# Substitutions in a nanobody directed at DnaK

The surface covered by this nanobody was mostly helical, with exposed leucines and a methionine lying among charged side chains, beside a short loop. It belongs to the molecular chaperone DnaK from Roseobacteraceae, and the sequence used may represent a single domain.

Target sequence: MGSIRNMNDTRRESYRTLIETRLADLAQEDALGQDAQAVVTLDQQAVGRLSRMDALQAQAMAKAQQSRRTQLSSLLHAALRRLDSNEFGYCDDCGEEIGEKRLMLNPTVTRCISCASG

Starting nanobody: QVQLQESGGGLVQPGGSLRLSCAASGFTIYTNYMSWVRQAPGEGREWVSSIMALLDYIWYADSVKGRFTIARDNVKNTLYLLMDSLKSDDTAVYYCAKSLFISFDGDPTYWGQGTQVTVSS

The two are predicted to dock like this:
Amino acid sequence: MGSIRNMNDTRRESYRTLIETRLADLAQEDALGQDAQAVVTLDQQAVGRLSRMDALQAQAMAKAQQSRRTQLSSLLHAALRRLDSNEFGYCDDCGEEIGEKRLMLNPTVTRCISCASG
Amino acid sequence: QVQLQESGGGLVQPGGSLRLSCAASGFTIYTNYMSWVRQAPGEGREWVSSIMALLDYIWYADSVKGRFTIARDNVKNTLYLLMDSLKSDDTAVYYCAKSLFISFDGDPTYWGQGTQVTVSS
């Protein structure tokens, strides 16, 4: 019986802690990803060898991961706003509760499984 | 900073048991999504089990349900995988992982070096 609207203050704060920890993780990963991008810049100055192609692939992967982290950060901040407005855990489309198993896997979801699949 | 070190693997007979450990540093296991993932020779990675201790939730892959138990020790900041009734199909390198979400096709952030488990007849 996983009603999110009726969750106690302890459970709500557990979700807040989880979301905030994820945001801190993403900020730390951004710093590591920026270091990888800087390394590729130095390799390009070392001149056109096969190692330059490997370095460009690593930079492309690092930039793609950075874009994904930016998207995830935006979703996590939106989840915090939903916690603050007592909307957390309810489907944007139908208004019914989002199952807690779905919410525990990813607290940024805004639609129940029925509406997301339809 | 974030480090994960697995241990406890080894050679065991079918039907035997092992306990894997994953010592974590640079973060607290209790507030993070933690997983065990394994990779058998010549195969892709296979998710085994996950825990989100803050939410009191544990997940198992169907292939290990009833035989494996994921656990943690918050004081030692260590994750465990208790493996019982081991089969040859369980032979793999087992990795401890910290990830953003518990998703079966999620994006684990950090991995350990792995520990070899070999189940031989």

All structures and binding outcomes here are in silico predictions, not measurements. Residues are numbered sequentially along each chain, without an antibody numbering scheme.

At the start, the nanobody's CDR1 and CDR2 lay against the target helix running from R11 to R22, and against target M104 and L105. CDR3 reached target R22, D25, L26 and the stretch from L105 to P107. Each variant was made from the baseline, meaning the best design so far, and compared with it.

Variant 1. Under Y57K and F101M, the interface was predicted to become far weaker. Binder Y57 had rested on target M104, and binder F101 on the target loop at N106 and P107. The variant could not be placed reliably. Trading two aromatic rings for flexible chains may have cost packing, although their separate effects were unknown.

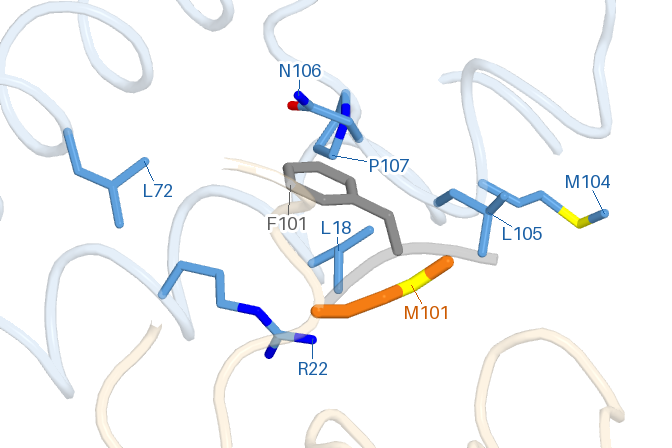
F101M, with the old side chain gray, the new one orange and target residues blue, including L105, N106 and P107. Each close-up shows one of several predicted models, with close polar atoms joined by dashes; only those that persist from model to model count as bonds in the text.

Variant 2. By the model's reckoning, the variant with L55W and F101V was a far weaker binder than the baseline. Binder L55 had nestled among target R11, S14, Y15, L18 and M104, with its backbone hydrogen-bonded to R11. No dependable complex emerged. Tryptophan may have crowded that niche, valine may have fallen short of the target loop, or both.

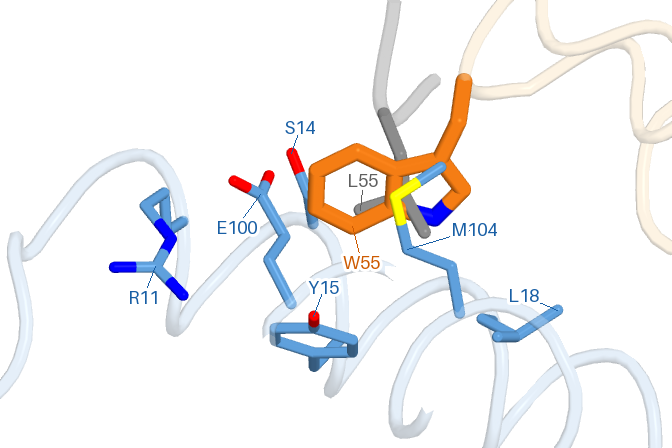
L55W among target R11, S14, Y15, L18 and M104.

Variant 3. With I102P, predicted engagement with the target faded. Binder I102 had leaned on target L105, and the variant's position was uncertain. Proline restricts the backbone and lacks an amide hydrogen, either of which could have been unfavorable in this part of CDR3.

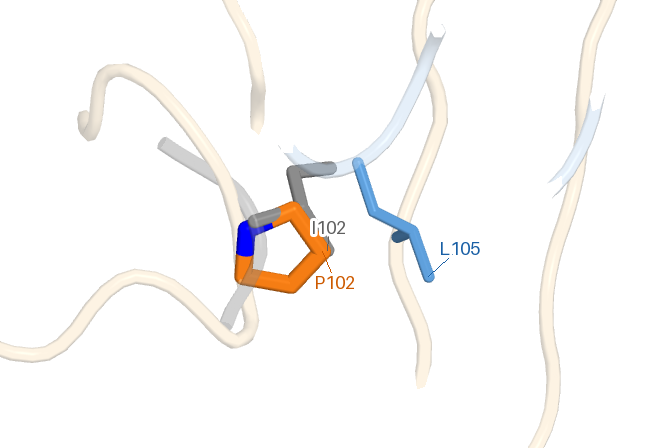
I102P beside target L105.

Variant 4. Under Y33E and T109D, the modelled interface became much weaker. Binder Y33 had covered target L18 and hydrogen-bonded to the backbone of target M104, whereas binder T109 only grazed target E29. No clear binding geometry remained. Placing one carboxylate against a leucine and another near a glutamate offered two plausible penalties.

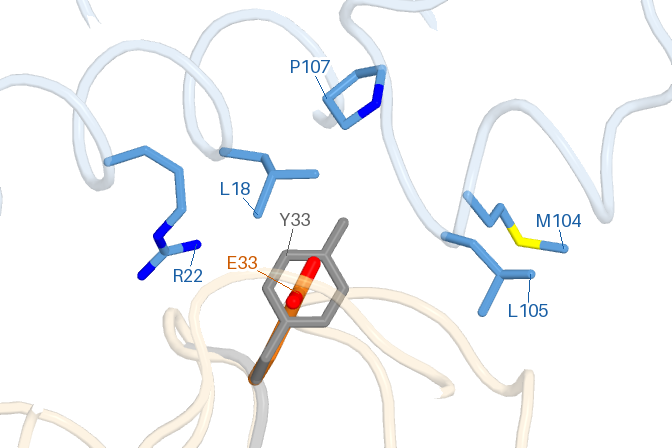
Y33E laid onto the earlier design's pose, with target L18, R22 and M104.

Variant 5. The model rated the variant with M52L and P108F a stronger binder than the baseline. Binder L52 kept methionine's contact with target L18. Binder P108 had made no lasting contact, but F108 reached target R68, R69 and L72. An aromatic ring can lie against both leucine and the long stems of arginines, which suggested a source for the gain, though neither substitution was tested alone. Both were carried forward.

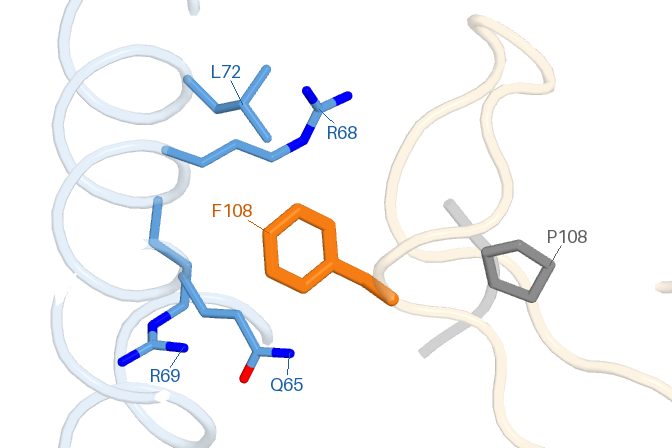
P108F with target Q65, R68, R69 and L72.

Variant 6. With I102G, predicted engagement intensified greatly. Isoleucine's side-chain contact with target L105 gave way to a hydrogen bond between the backbones of binder G102 and that same leucine. Binder F101 also gained contact with target R22 and L76. Glycine's small size and flexibility probably let CDR3 settle closer, in a way that isoleucine and proline could not. This became the baseline.

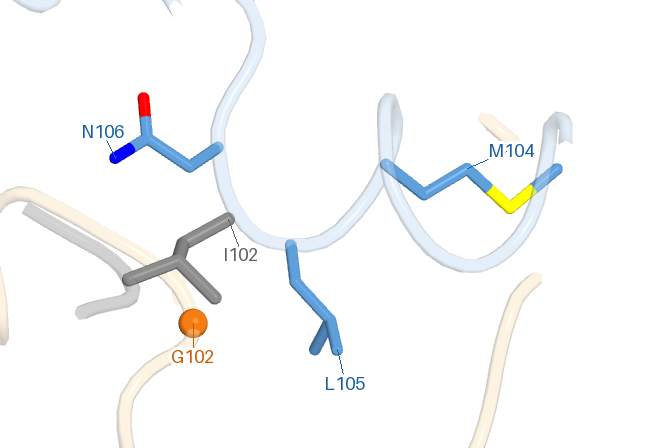
I102G with target M104, L105 and N106.

Variant 7. Under F104P, the interface was predicted to become stronger. Binder F104 had touched target L105, while proline had no steady partner, and binder Y33 lost a hydrogen bond to the L105 backbone. In exchange, binder L55, Y57 and F108 picked up target S14, M1 and L26, respectively. Proline may have acted indirectly, shaping CDR3 so that other residues sat better. It was kept.

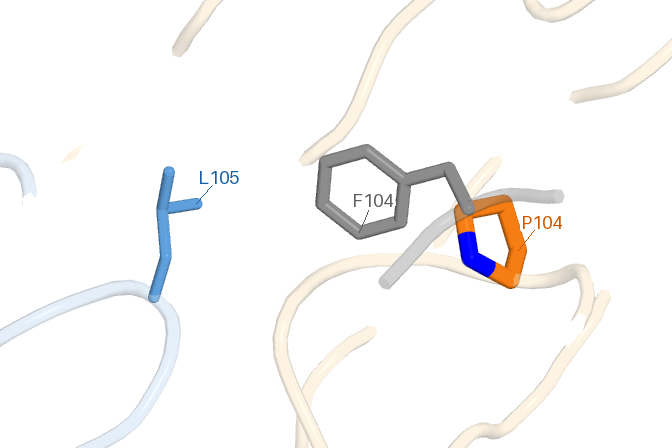
F104P beside target L105.

Variant 8. By the model's reckoning, the Y33P variant bound far more weakly than the baseline. Binder Y33 had bridged target L18, R22, M104 and L105 while hydrogen-bonding to the M104 backbone. The variant had no trustworthy placement. Proline, like glutamate earlier, lacked the ring and hydroxyl that apparently suited this junction.

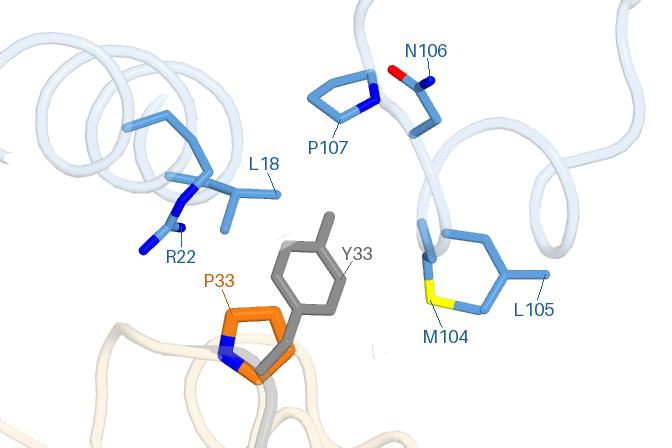
Y33P laid onto the earlier design's pose, with target L18, R22, M104 and L105.

Variant 9. With L55K and F101V, computed engagement faded sharply. Binder L55 had sat against target R11, S14, Y15 and M104, and binder F101 between target L72, L76 and loop residues N106 to T108. The new contacts could not be established. Lysine may have brought unwelcome charge near R11, and valine probably filled less space than the ring.

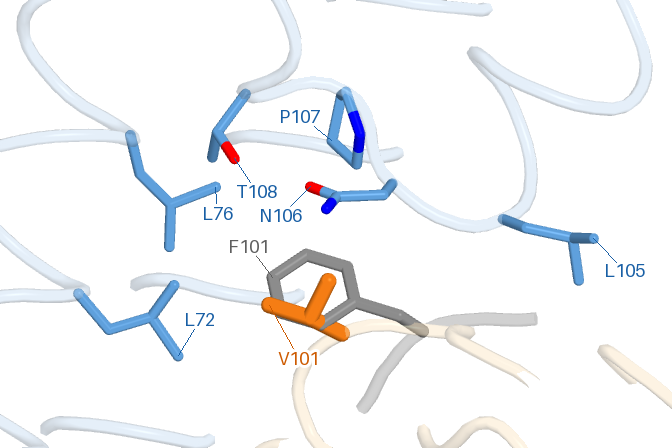
F101V with target L72, L76, N106, P107 and T108.

Variant 10. Under S103G and D105S, the modelled interface became weaker. Neither original binder residue had held the target steadily, and afterwards G103 merely brushed target L105. Binder Y33 recovered its bond to that leucine's backbone, but binder L55 lost target S14, and binder F108 lost target L26 and R68. Residues with little direct contact may therefore have helped to shape CDR3.

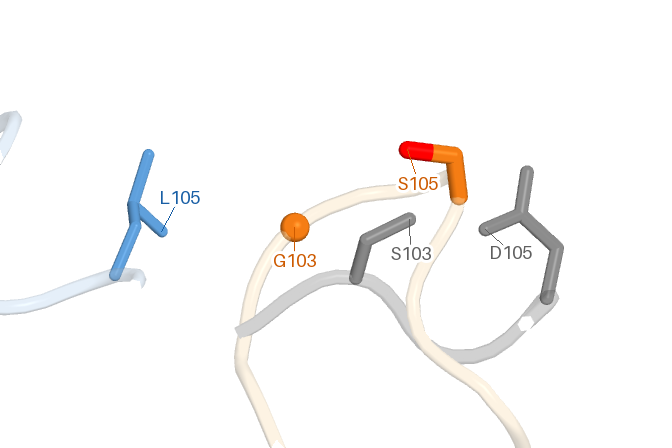
S103G and D105S with target L105.

Variant 11. The model judged the variant with W59L and D107M a weaker binder than the baseline. Binder W59 had covered target L105, whereas leucine only skimmed target K101. Binder M107 still touched target R68 but could not form aspartate's salt bridge. Binder Y33 and Y57 gained contacts with target L105, while binder Y57, F108 and Y110 lost packing against target M1, L26 and E29, respectively. Either the missing ring or the missing charge could have been responsible.

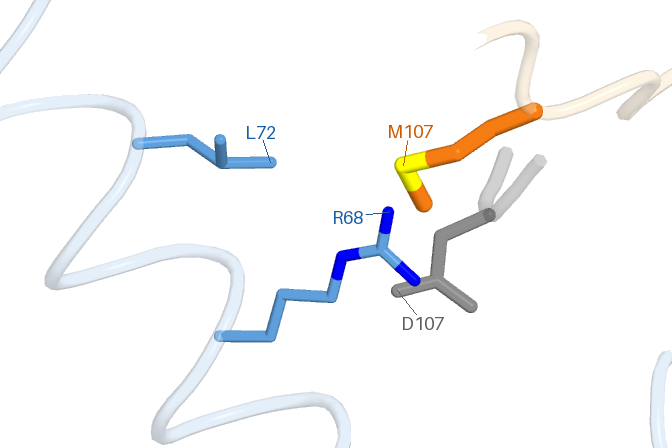
D107M with target R68 and L72.

Variant 12. With L52K, engagement was expected to fall steeply. Binder L52 had lain against target L18, as had methionine before it, and the lysine variant found no well-defined fit. Burying a charged amine against that hydrophobic side chain was the probable cost.

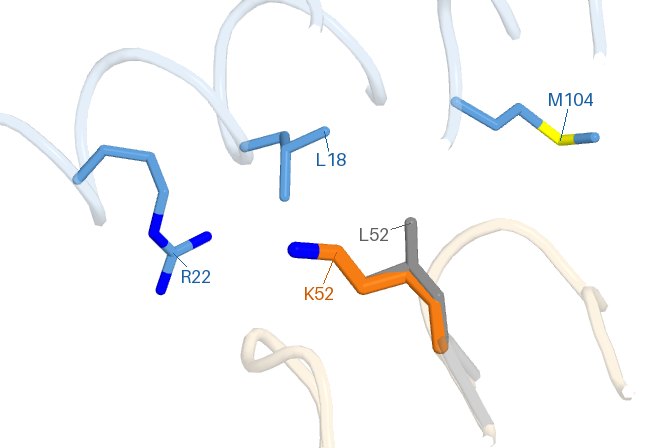
L52K laid onto the earlier design's pose, with target L18, R22 and M104.

Variant 13. Under L55V and G102F, the predicted interface became far weaker. Binder L55 had filled the niche by target Y15 and M104, and binder G102 had bonded to the backbone of target L105. The resulting arrangement was uncertain. Valine's shorter reach could have loosened the first contact, and phenylalanine's bulk could have blocked the second.

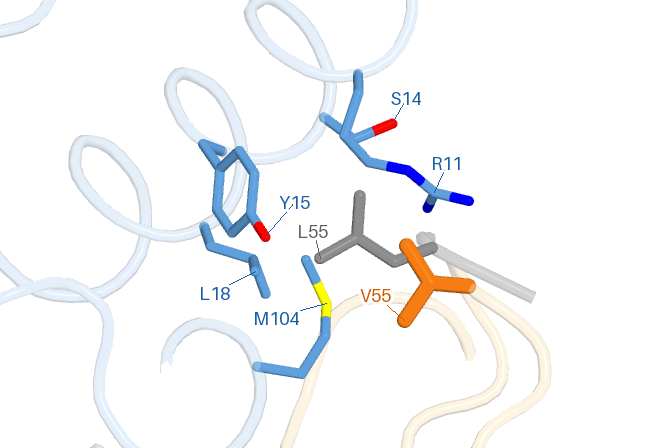
L55V among target R11, S14, Y15, L18 and M104.

Variant 14. As modelled, the variant with F101E and Y110G was a much weaker binder than the baseline. Binder F101 had occupied the patch around target L72, L76 and P107, while binder Y110 had touched and hydrogen-bonded to target E29. No convincing complex resulted. Glutamate was presumably ill suited to that nonpolar patch, and glycine had no side chain to offer E29.

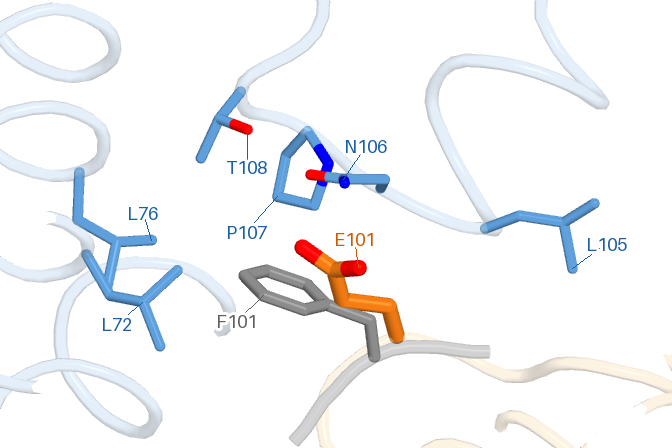
F101E laid onto the earlier design's pose, with target L72, L76 and P107.

Variant 15. With T31V and K98D, predicted engagement dropped greatly. The backbone of binder T31 had hydrogen-bonded to target R22, and binder K98 had formed a salt bridge with target D25 despite lying near the positive R22. The nanobody now sat differently, with V31 against target R68 and D98 lacking a stable partner. Charge reversal opposite D25 was a plausible cause, but it was not isolated.

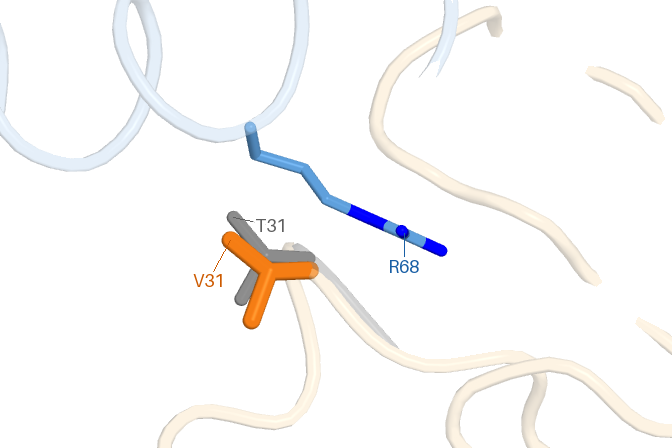
T31V beside target R68, with the old binder laid onto the new pose.

Variant 16. Under L52P, the computed interface became far weaker. Leucine had supplied the binder with a contact to target L18, and the proline variant could not be positioned with confidence. Being nonpolar was apparently not enough, since proline reaches less far and may have distorted the base of CDR2.

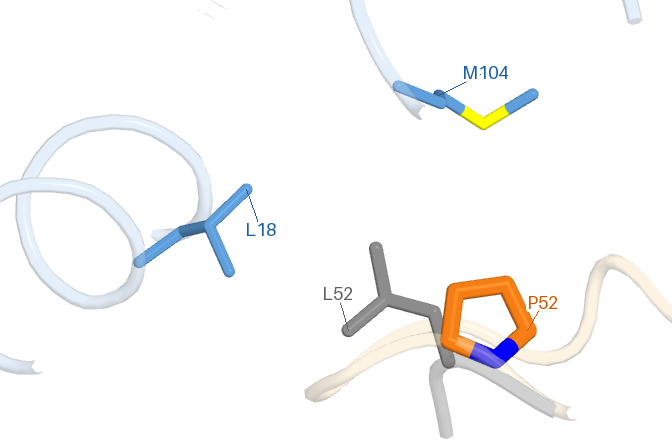
L52P laid onto the earlier design's pose, with target L18 and M104.

Variant 17. By the model's reckoning, the T31E variant was about as good a binder as the baseline. Binder E31 kept the backbone hydrogen bond to target R22 and added contact with target T17, while binder Y57 exchanged target M1 for L105. A bond made through the backbone may explain why a different side chain was tolerated. The baseline stayed unchanged.

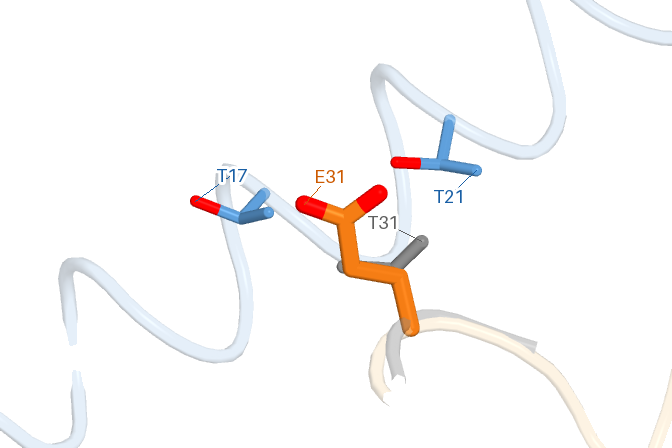
T31E with target T17 and T21.

The best design overall carried M52L, I102G, F104P and P108F, and was predicted to bind far more strongly than the start.

Final nanobody: QVQLQESGGGLVQPGGSLRLSCAASGFTIYTNYMSWVRQAPGEGREWVSSILALLDYIWYADSVKGRFTIARDNVKNTLYLLMDSLKSDDTAVYYCAKSLFGSPDGDFTYWGQGTQVTVSS

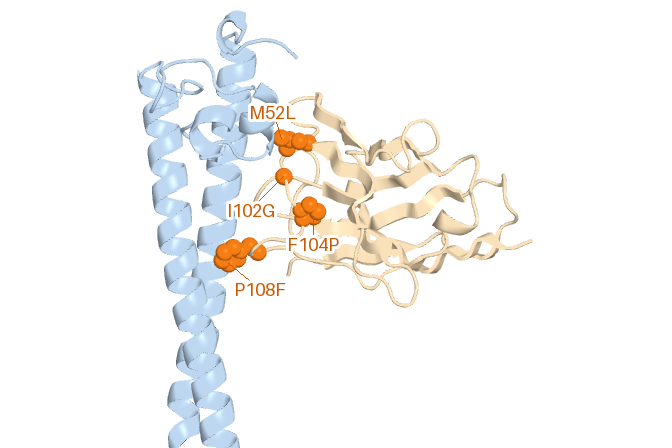
The whole final complex, with the target pale blue, the binder pale orange and side chains that differ from the start as orange spheres.

Against this target, the predictions favored a largely hydrophobic set of binder contacts: Y33 spanning target L18 and M104, leucines at 52, 54 and 55 along the target's first helix, and Y57 and W59 over target M104 and L105. In CDR3, they favored aromatic rings at 101, by target L76 and P107, and at 108, by target L26 and L72. Binder N32, K98, D107 and Y110 supplied polar partners for target R22, D25, R68 and E29, respectively. Many of these preferences rested on paired substitutions, and those for binder N32 and L54 on contacts alone.

Single substitutions gave the clearest guidance. The predictions favored glycine at binder position 102, where the two backbones met, and proline at 104, which had no steady contact, and they tolerated glutamate at 31. They disfavored proline at 33, 52 and 102, and lysine at 52. Less certainly, they argued against charge at 33, 55 or 101, bulk at 102, and an acidic residue at 98.